A tyrosine, set between two glutamines on a strand, is the lone aromatic residue in a surface patch of a thioesterase domain-containing protein from Alicyclobacillus. This protein is our target, and the patch around the tyrosine mixes leucines with polar and charged side chains.

The target sequence is: MRFILQPLDQFLGFQYQRLSSARVLILLQLKPIHFNSVGVVHGGIISTMVDVAMSNLVEADENGVQRAVTTDLHTTFVTGATGEMLAAEASIVKQGRRLMYAECEVRNDQDQLVARSVGTFFMKQTE

The binder is a nanobody of 113 residues, starting from this sequence: DVQLQASGGGSVQAGGSLRLSCVASQNLSDIAYMGWYRQVPGSQRERVALITQEGALYAGSVEGRFTISRDNAKNSIYLQMNNLKPEDSAVYYCRARYKGYYWGQGTQVTVSS

Here is the predicted structure of the unmutated complex.
Amino acid sequence: MRFILQPLDQFLGFQYQRLSSARVLILLQLKPIHFNSVGVVHGGIISTMVDVAMSNLVEADENGVQRAVTTDLHTTFVTGATGEMLAAEASIVKQGRRLMYAECEVRNDQDQLVARSVGTFFMKQTE
Amino acid sequence: DVQLQASGGGSVQAGGSLRLSCVASQNLSDIAYMGWYRQVPGSQRERVALITQEGALYAGSVEGRFTISRDNAKNSIYLQMNNLKPEDSAVYYCRARYKGYYWGQGTQVTVSS
């Protein structure tokens, strides 16, 4: 099962695991570059993490190009994230022909809920 | 649906080594990832090491001293703990992400100075 190939994920340090055809896990070892000015993980990092996790619910093409694009992403930040690792687990809520509705939870290395997200993804047509 | 059996704890002098083992009741190929956590009385459990299909991740406090590994044929993961320090004393738990999160029973590690 192919993952989306993009340089930002490598730069940020995301590791991927497909849990099932409907579930994806992204792991991130936290480094100083991930933290904001108040000492918690930057909300933009978490938002990127959940977007990548949910986007990978749709298998990439043979060249690592995504087959769906994000149309809506809503992230609720529950607790400021600290520690040494974050885990984002995405799940398909509804898979339609043109639209996929997905959700994602982010937890720290003490298994505390850091963020919860929902997103809508538009399925690209193969030309 | 995963049972985890951790073992290998014990008492050791500072600078010594121990190897923890955790046997899973499911094939490791069906388990998304596994890891070791530790808990000192009065504190929350903290991550020590994780092993995924892409490799291993370590807490900063144990990097270079501890090594996590797996043996798919024995459905087991291991934690080799070298150059142990008194602050490594804790109850160690293995954990698996399968369909849900599953914890093994703890195994005590005691490092005396």

All structures and binding outcomes here come from a structure prediction model, and none is measured. Residues are numbered sequentially along each chain, not by an antibody scheme. Each trial mutates the binder and compares the variant with the parent sequence, meaning the best design so far. At the outset, the model cannot place the nanobody on the target with any confidence.

Trial 1 makes L57->I in CDR2, the second of the binder's three variable loops. By the model's reckoning, the variant is about as good a binder as the parent sequence. Isoleucine keeps leucine's size and hydrophobicity and only moves the branch point. Neither design has a reliable pose, so there are no contacts to compare, and L57 stays.

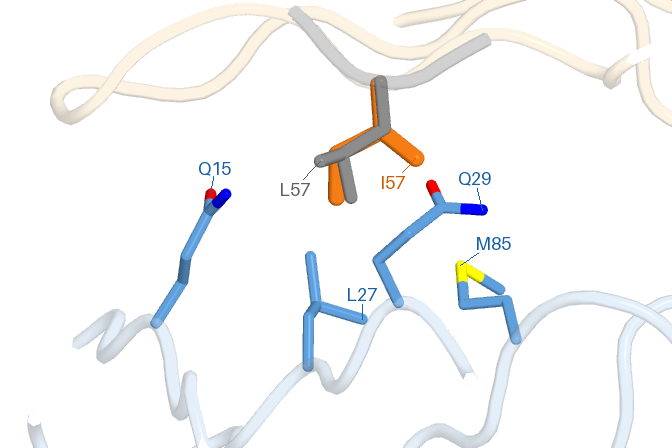
L57->I near target Q15, L27, Q29 and M85, with the old side chain in gray, the new one in orange and the target's residues in blue. The close-ups each come from a single predicted structure, whose polar contacts are dashed; the text goes by what most predictions agree on, which may be fewer bonds.

Trial 2 makes Y101->D in CDR3. For this mutation, predicted binding to the target is higher. A small acid replaces a large aromatic ring, and the nanobody now settles into a defined pose. Yet D101 makes no consistent contact with the target, so its contacts do not explain the gain. The mutation is carried forward.

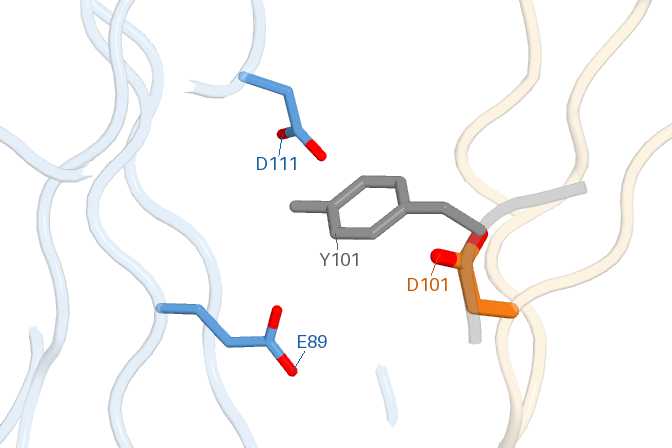
Y101->D, shown with target E89 and D111.

Trial 3 makes A32->N in CDR1. Modelled binding strength seems far lower than for the parent sequence. The alanine only grazes target Q17, but with asparagine in its place the model loses the pose. One reading is that this position has little tolerance for a larger, polar side chain. A32 stays.

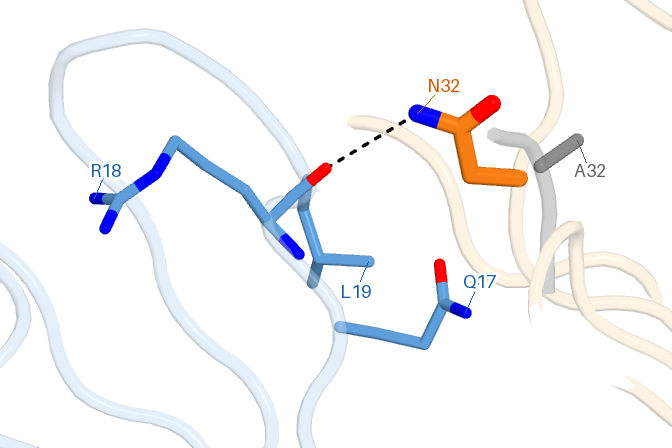
A32->N beside target Q17, R18 and L19.

Trial 4 combines I31->E in CDR1, L57->R in CDR2 and R97->T in CDR3. Once these are in the sequence, affinity is expected to be far lower. In the parent, I31 has no regular partner, L57 rests against target Q15, and R97 lies on target L19 and forms a salt bridge with target E89, though near the like charge of target R23. The variant has no dependable pose and is dropped. Losing the packing or the salt bridge could be responsible, but the three mutations cannot be separated.

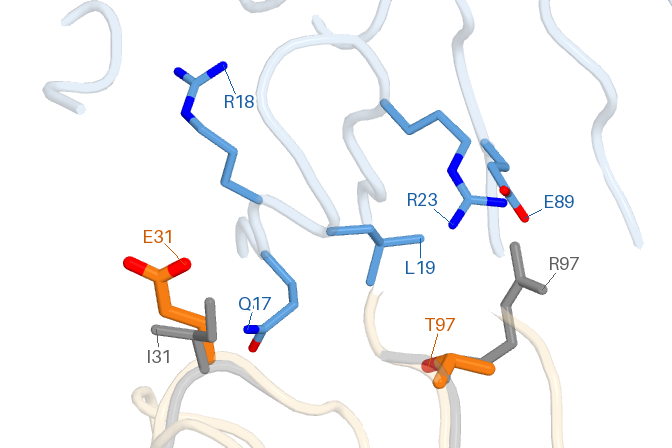
R97->T and I31->E, laid onto the parent's pose, with target Q17, R18, L19, R23 and E89.

Trial 5 makes E54->D in CDR2. The model rates this variant about level with the parent sequence. Glutamate packs against target Q15, whereas aspartate, one methylene shorter, brushes target Q15, Y16 and Q17. The charge is kept, and the extra reach appears to matter little in this pose. The parent is unchanged.

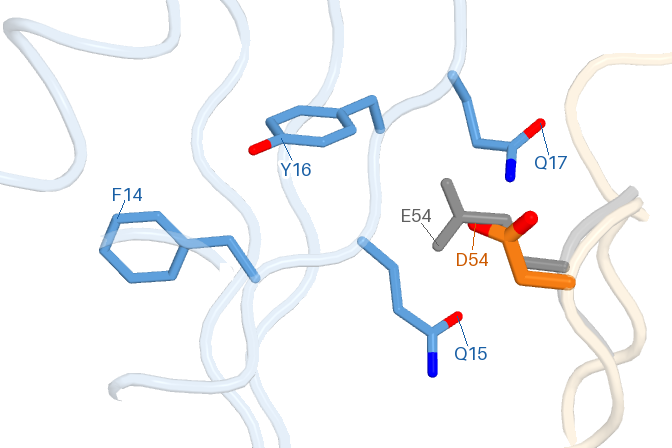
E54->D alongside target F14, Q15, Y16 and Q17.

Trial 6 makes G100->N in CDR3. Computed binding to the target holds steady. Glycine has a glancing contact with target R23, and asparagine has no lasting contact at all, which suggests that the touch is worth little. G100 stays.

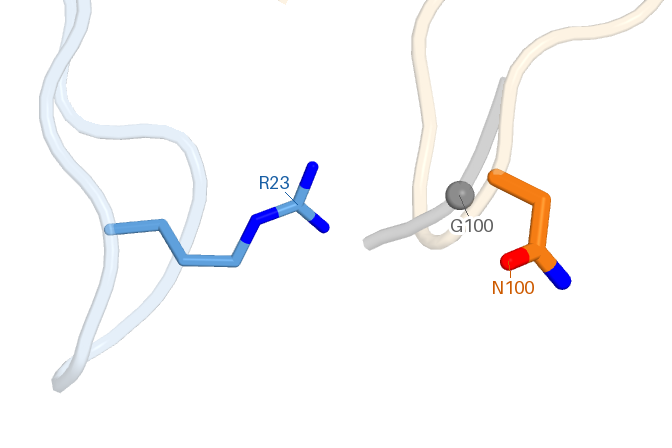
G100->N, shown with target R23.

Trial 7 combines I31->F, E54->D and D101->S, one in each loop. Predicted binding strength seems level with the parent sequence. F31 now skims target Q17, D54 trades packing on target Q15 for light contact with Y16 and Q17, and S101 gains a hydrogen bond to target D111.

Elsewhere, binder A32 settles on target L19, and binder R97 pairs with target D111 while approaching the positive target R107. Against this, binder Q44 loses its hold on target Q112, and binder R47 loses a backbone hydrogen bond with target D109. Gains and losses may simply cancel, and the variant is not kept.

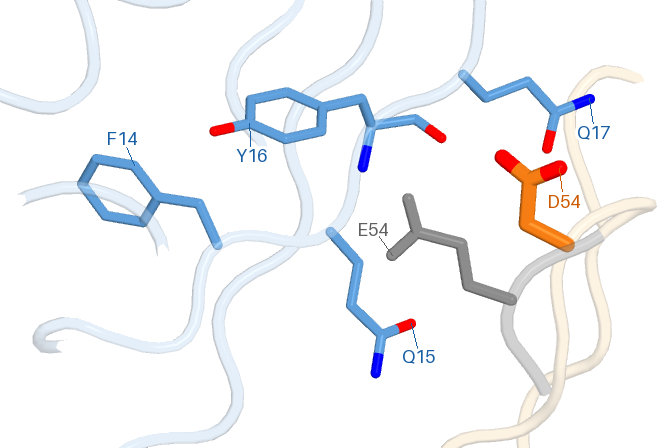
The E54->D mutation of this trial, with target F14, Q15, Y16 and Q17.

Trial 8 makes A32->Y and Y33->I in CDR1, together with A59->Y in CDR2. With these in place, expected affinity is much lower. In the parent, Y33 lies against target L25, while A32 and A59 lightly touch target Q17 and E84 respectively. The variant cannot be placed reliably and is set aside. Two new rings may crowd the interface, or the ring at 33 may be missed.

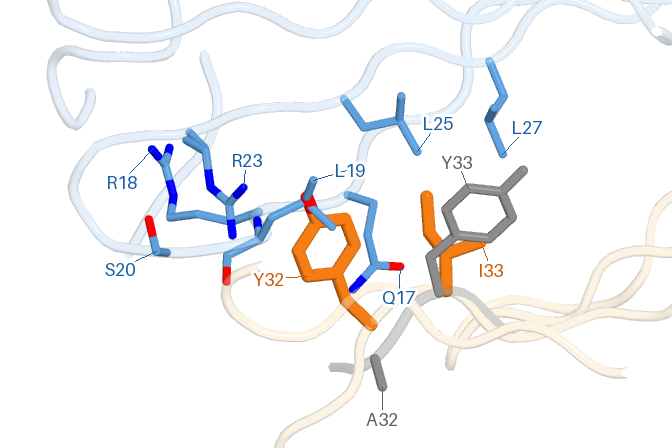
A32->Y and Y33->I, laid onto the parent's pose, with target Q17, L19, R23, L25 and L27 among the residues drawn.

Trial 9 makes G55->I in CDR2. By the model's reckoning, this variant is a far stronger binder than the parent sequence. Glycine has no stable contact, whereas isoleucine packs against target Q15, Y16 and L27. A branched hydrocarbon suits a surface built from an aromatic residue, a leucine and a glutamine's methylenes, and burying that surface plausibly drives the gain.

The pose also shifts. Binder T52 and E54 gain hydrogen bonds to target Q17, the latter through backbone, and binder A32 packs against target L19. Binder Q44 lets go of target Q112, and the backbone bond between binder R47 and target D109 disappears. Notice how much of an interface one side chain can rearrange. I55 is carried forward.

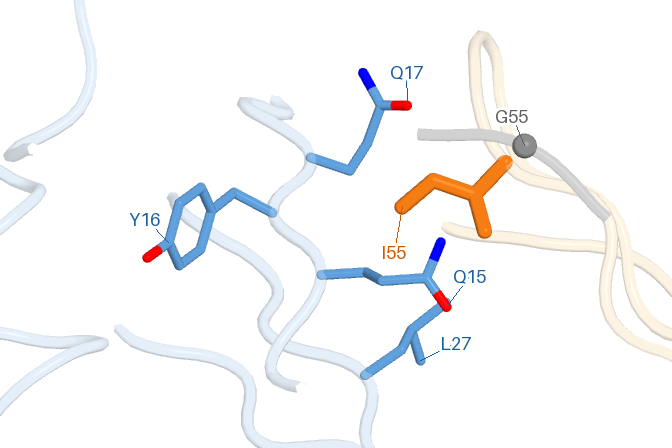
G55->I with target Q15, Y16, Q17 and L27, the old binder laid onto the new pose.

Trial 10 tries A32->N on this new parent. Predicted binding to the target is lower. Asparagine keeps alanine's packing on target L19 and even adds a hydrogen bond to target R23, so the contacts alone do not explain the loss. Perhaps the bond fails to repay the cost of stripping water from an amide beside a leucine. Alanine is favored over asparagine in both parents, and it stays.

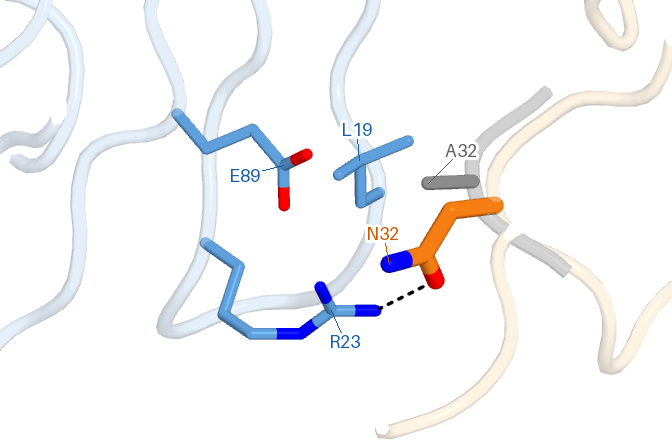
A32->N, shown with target L19, R23 and E89.

Trial 11 combines E54->D and A56->T in CDR2 with R97->K in CDR3. Computed binding strength seems higher than for the parent sequence. D54 keeps the backbone hydrogen bond and packing with target Q17 and adds a further hydrogen bond to it. Position 56 has no regular contact before or after, and K97, like the arginine, forms a salt bridge with target D111 close to target R107.

Binder R95 gains a hydrogen bond to the backbone of target D109, while binder Y33 and R47 lose their packing on target L25 and M85 respectively. The new bond to Q17 is a tempting explanation, but E54->D is neutral in the earlier pose and is not isolated here. All three mutations are carried forward.

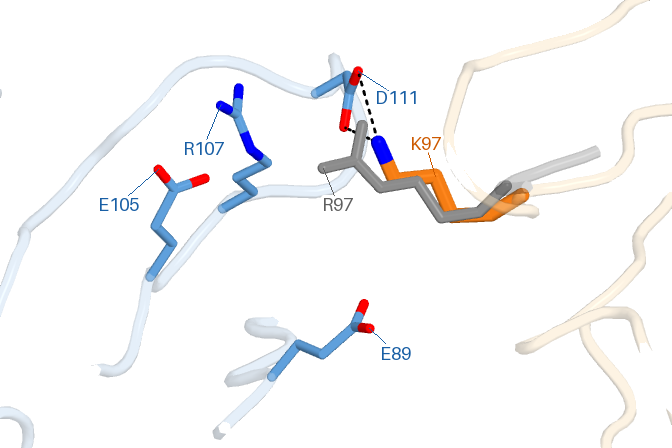
R97->K among target E89, E105, R107 and D111.

Trial 12 makes Y33->D in CDR1 with L57->V and Y58->H in CDR2. Once they are in the sequence, affinity is predicted to fall sharply. In the parent, L57 packs against target L27, Y33 grazes target L25 and A87, and Y58 just reaches target Q29. The variant has no trustworthy pose and is discarded. Valine may fall short of L27, and an acid may sit poorly by a nonpolar surface, though neither idea is tested alone.

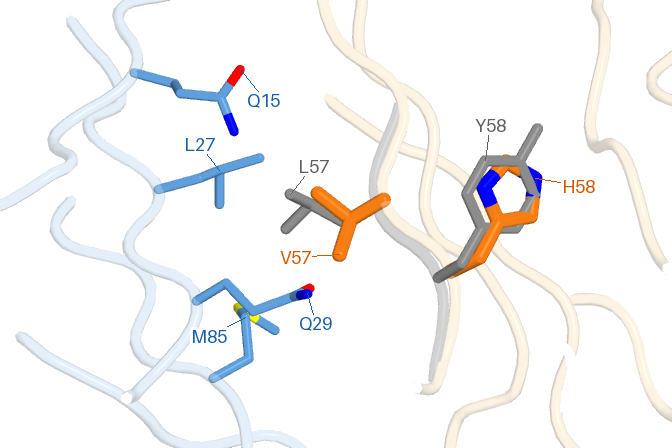
L57->V and Y58->H, laid onto the parent's pose, with target Q15, L27, Q29 and M85.

Trial 13 combines D54->E, L57->P and K97->I. The model judges this variant a far weaker binder than the parent sequence. The mutated residues are partners of target Q17, L27 and D111 respectively, and no clear pose survives. Proline restricts the backbone and removes its amide hydrogen, isoleucine cannot form a salt bridge, and glutamate lengthens a hydrogen-bonding side chain. Any of these could contribute, and the parent stands.

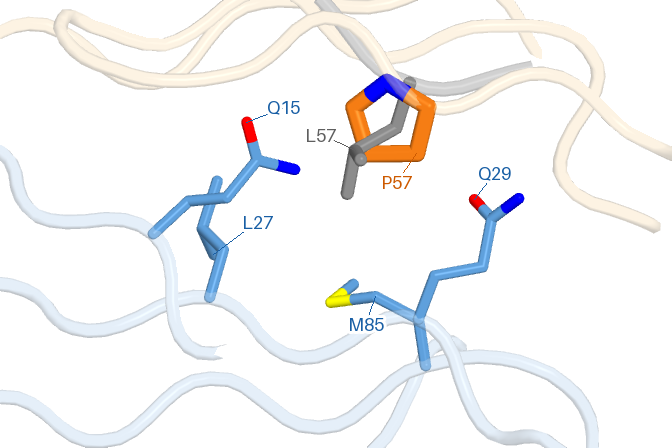
L57->P, laid onto the parent's pose, with target Q15, L27, Q29 and M85.

Trial 14 makes Y98->G in CDR3. For this mutation, modelled binding is about the same. Neither residue has a persistent contact with the target, which probably explains why a whole ring can go unmissed. Sitting in a CDR does not guarantee a place in the interface. The parent is retained.

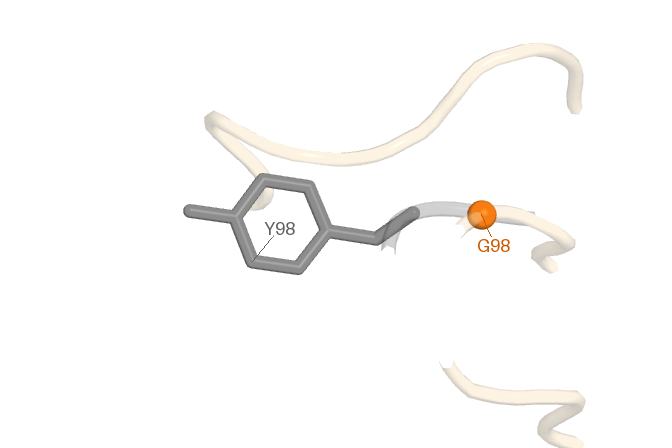
Y98->G, with no target residue close enough to be drawn.

Trial 15 makes L50->Y, D54->Q and I55->A, all in CDR2. Predicted binding strength seems far below that of the parent sequence. In the parent, L50 brushes target L27 and M85, D54 hydrogen bonds to target Q17, and I55 covers target Q15, Y16 and L27. The model finds no convincing pose for the variant, which is dropped. Trial 9 makes the trimming of I55 a likely cause, although the other two mutations may share the blame.

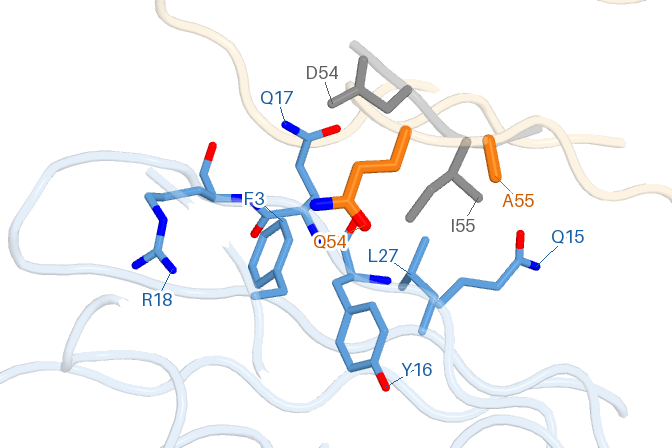
I55->A and D54->Q, laid onto the parent's pose, with target F3, Q15, Y16, Q17, R18 and L27.

Trial 16 combines I31->L in CDR1, Q53->E in CDR2 and Y98->G in CDR3. With these in the sequence, expected affinity is higher. L31 lightly touches target L19 where isoleucine has no regular contact, E53 keeps glutamine's backbone hydrogen bond to target Q17, and position 98 still has no partner. In the binder's framework, Y37 gains packing against target D109. Since Y98->G is neutral alone, the benefit probably involves position 31, position 53 or both. All three mutations are carried forward.

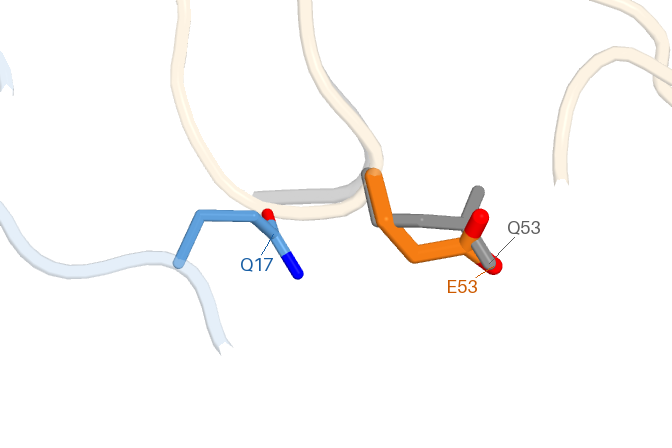
Q53->E beside target Q17.

Trial 17 makes L31->A in CDR1, T52->N in CDR2 and R95->K in CDR3. By the model's reckoning, the variant is a much weaker binder than the parent sequence. T52 packs against and hydrogen bonds to target Q17, whereas N52 bonds to target Q15. Position 31 moves its light touch from target L19 to Q17, and K95 exchanges arginine's bond to the backbone of target D109 for a salt bridge with target D111.

The pose shifts too. Binder A32 moves from target L19 to Q17, binder Y33 meets target L27, binder K97 nears the like charge of target R23, and binder Y37 loses target D109. The new contacts apparently do not make up for the old, and the variant is not kept.

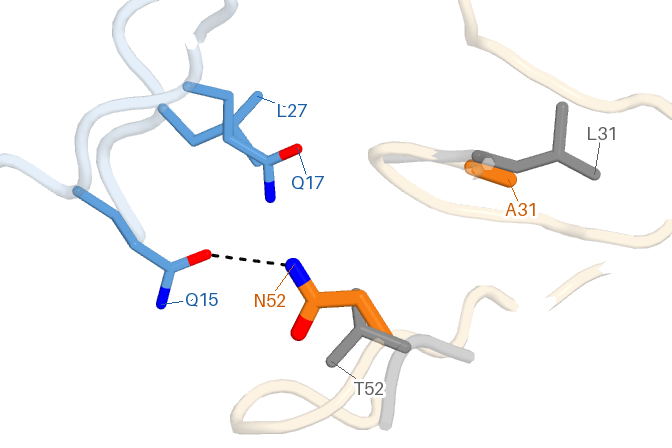
T52->N and L31->A with target Q15, Q17 and L27, the old binder laid onto the new pose.

The best design overall is the one from trial 16: DVQLQASGGGSVQAGGSLRLSCVASQNLSDLAYMGWYRQVPGSQRERVALITEDITLYAGSVEGRFTISRDNAKNSIYLQMNNLKPEDSAVYYCRAKGKGDYWGQGTQVTVSS

It carries I31->L, Q53->E, E54->D, G55->I, A56->T, R97->K, Y98->G and Y101->D. Its modelled interface is confident, and it is predicted to bind far better than the starting nanobody.

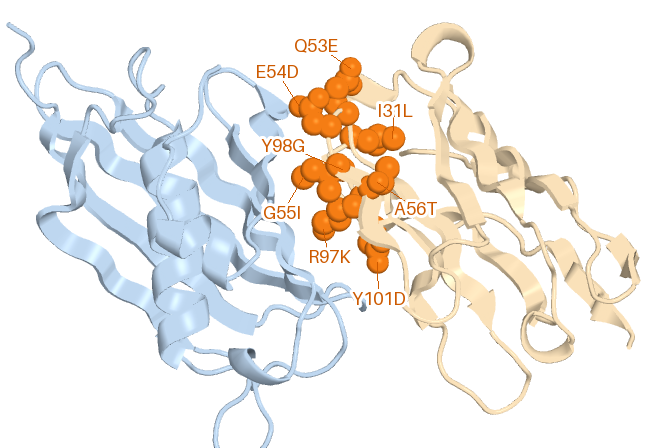
The whole final complex, with the target in pale blue, the binder in pale orange and the side chains that differ from the start as orange spheres.

What, then, does this target want from a binder? The predictions favor a CDR2 that combines hydrophobic packing with hydrogen bonds. The clearest evidence is for isoleucine at binder position 55, lying on target Q15, Y16, Q17 and L27, with binder L57 also against L27. Binder T52, E53 and D54 all hydrogen bond to target Q17, partly through backbone, and the best design uses short polar side chains at 52 and 54. In CDR1, a small nonpolar residue at 32 appears to suit target L19.

Along the target's acidic loops, the favored design is polar and largely basic. Binder R47 forms salt bridges with target E84 and D109, binder Y37 and R95 hydrogen bond to D109, and binder K97 pairs with target D111, though none of these is tested alone. Aspartate is preferred to tyrosine at binder position 101, even though it ends up near the like charge of D111.

The predictions disfavor asparagine at 32. They also disfavor combinations that shrink I55, replace T52 or Y33, put arginine, valine or proline at 57, or remove the positive charge at 97, with the caution that these warnings come from mutations made in groups.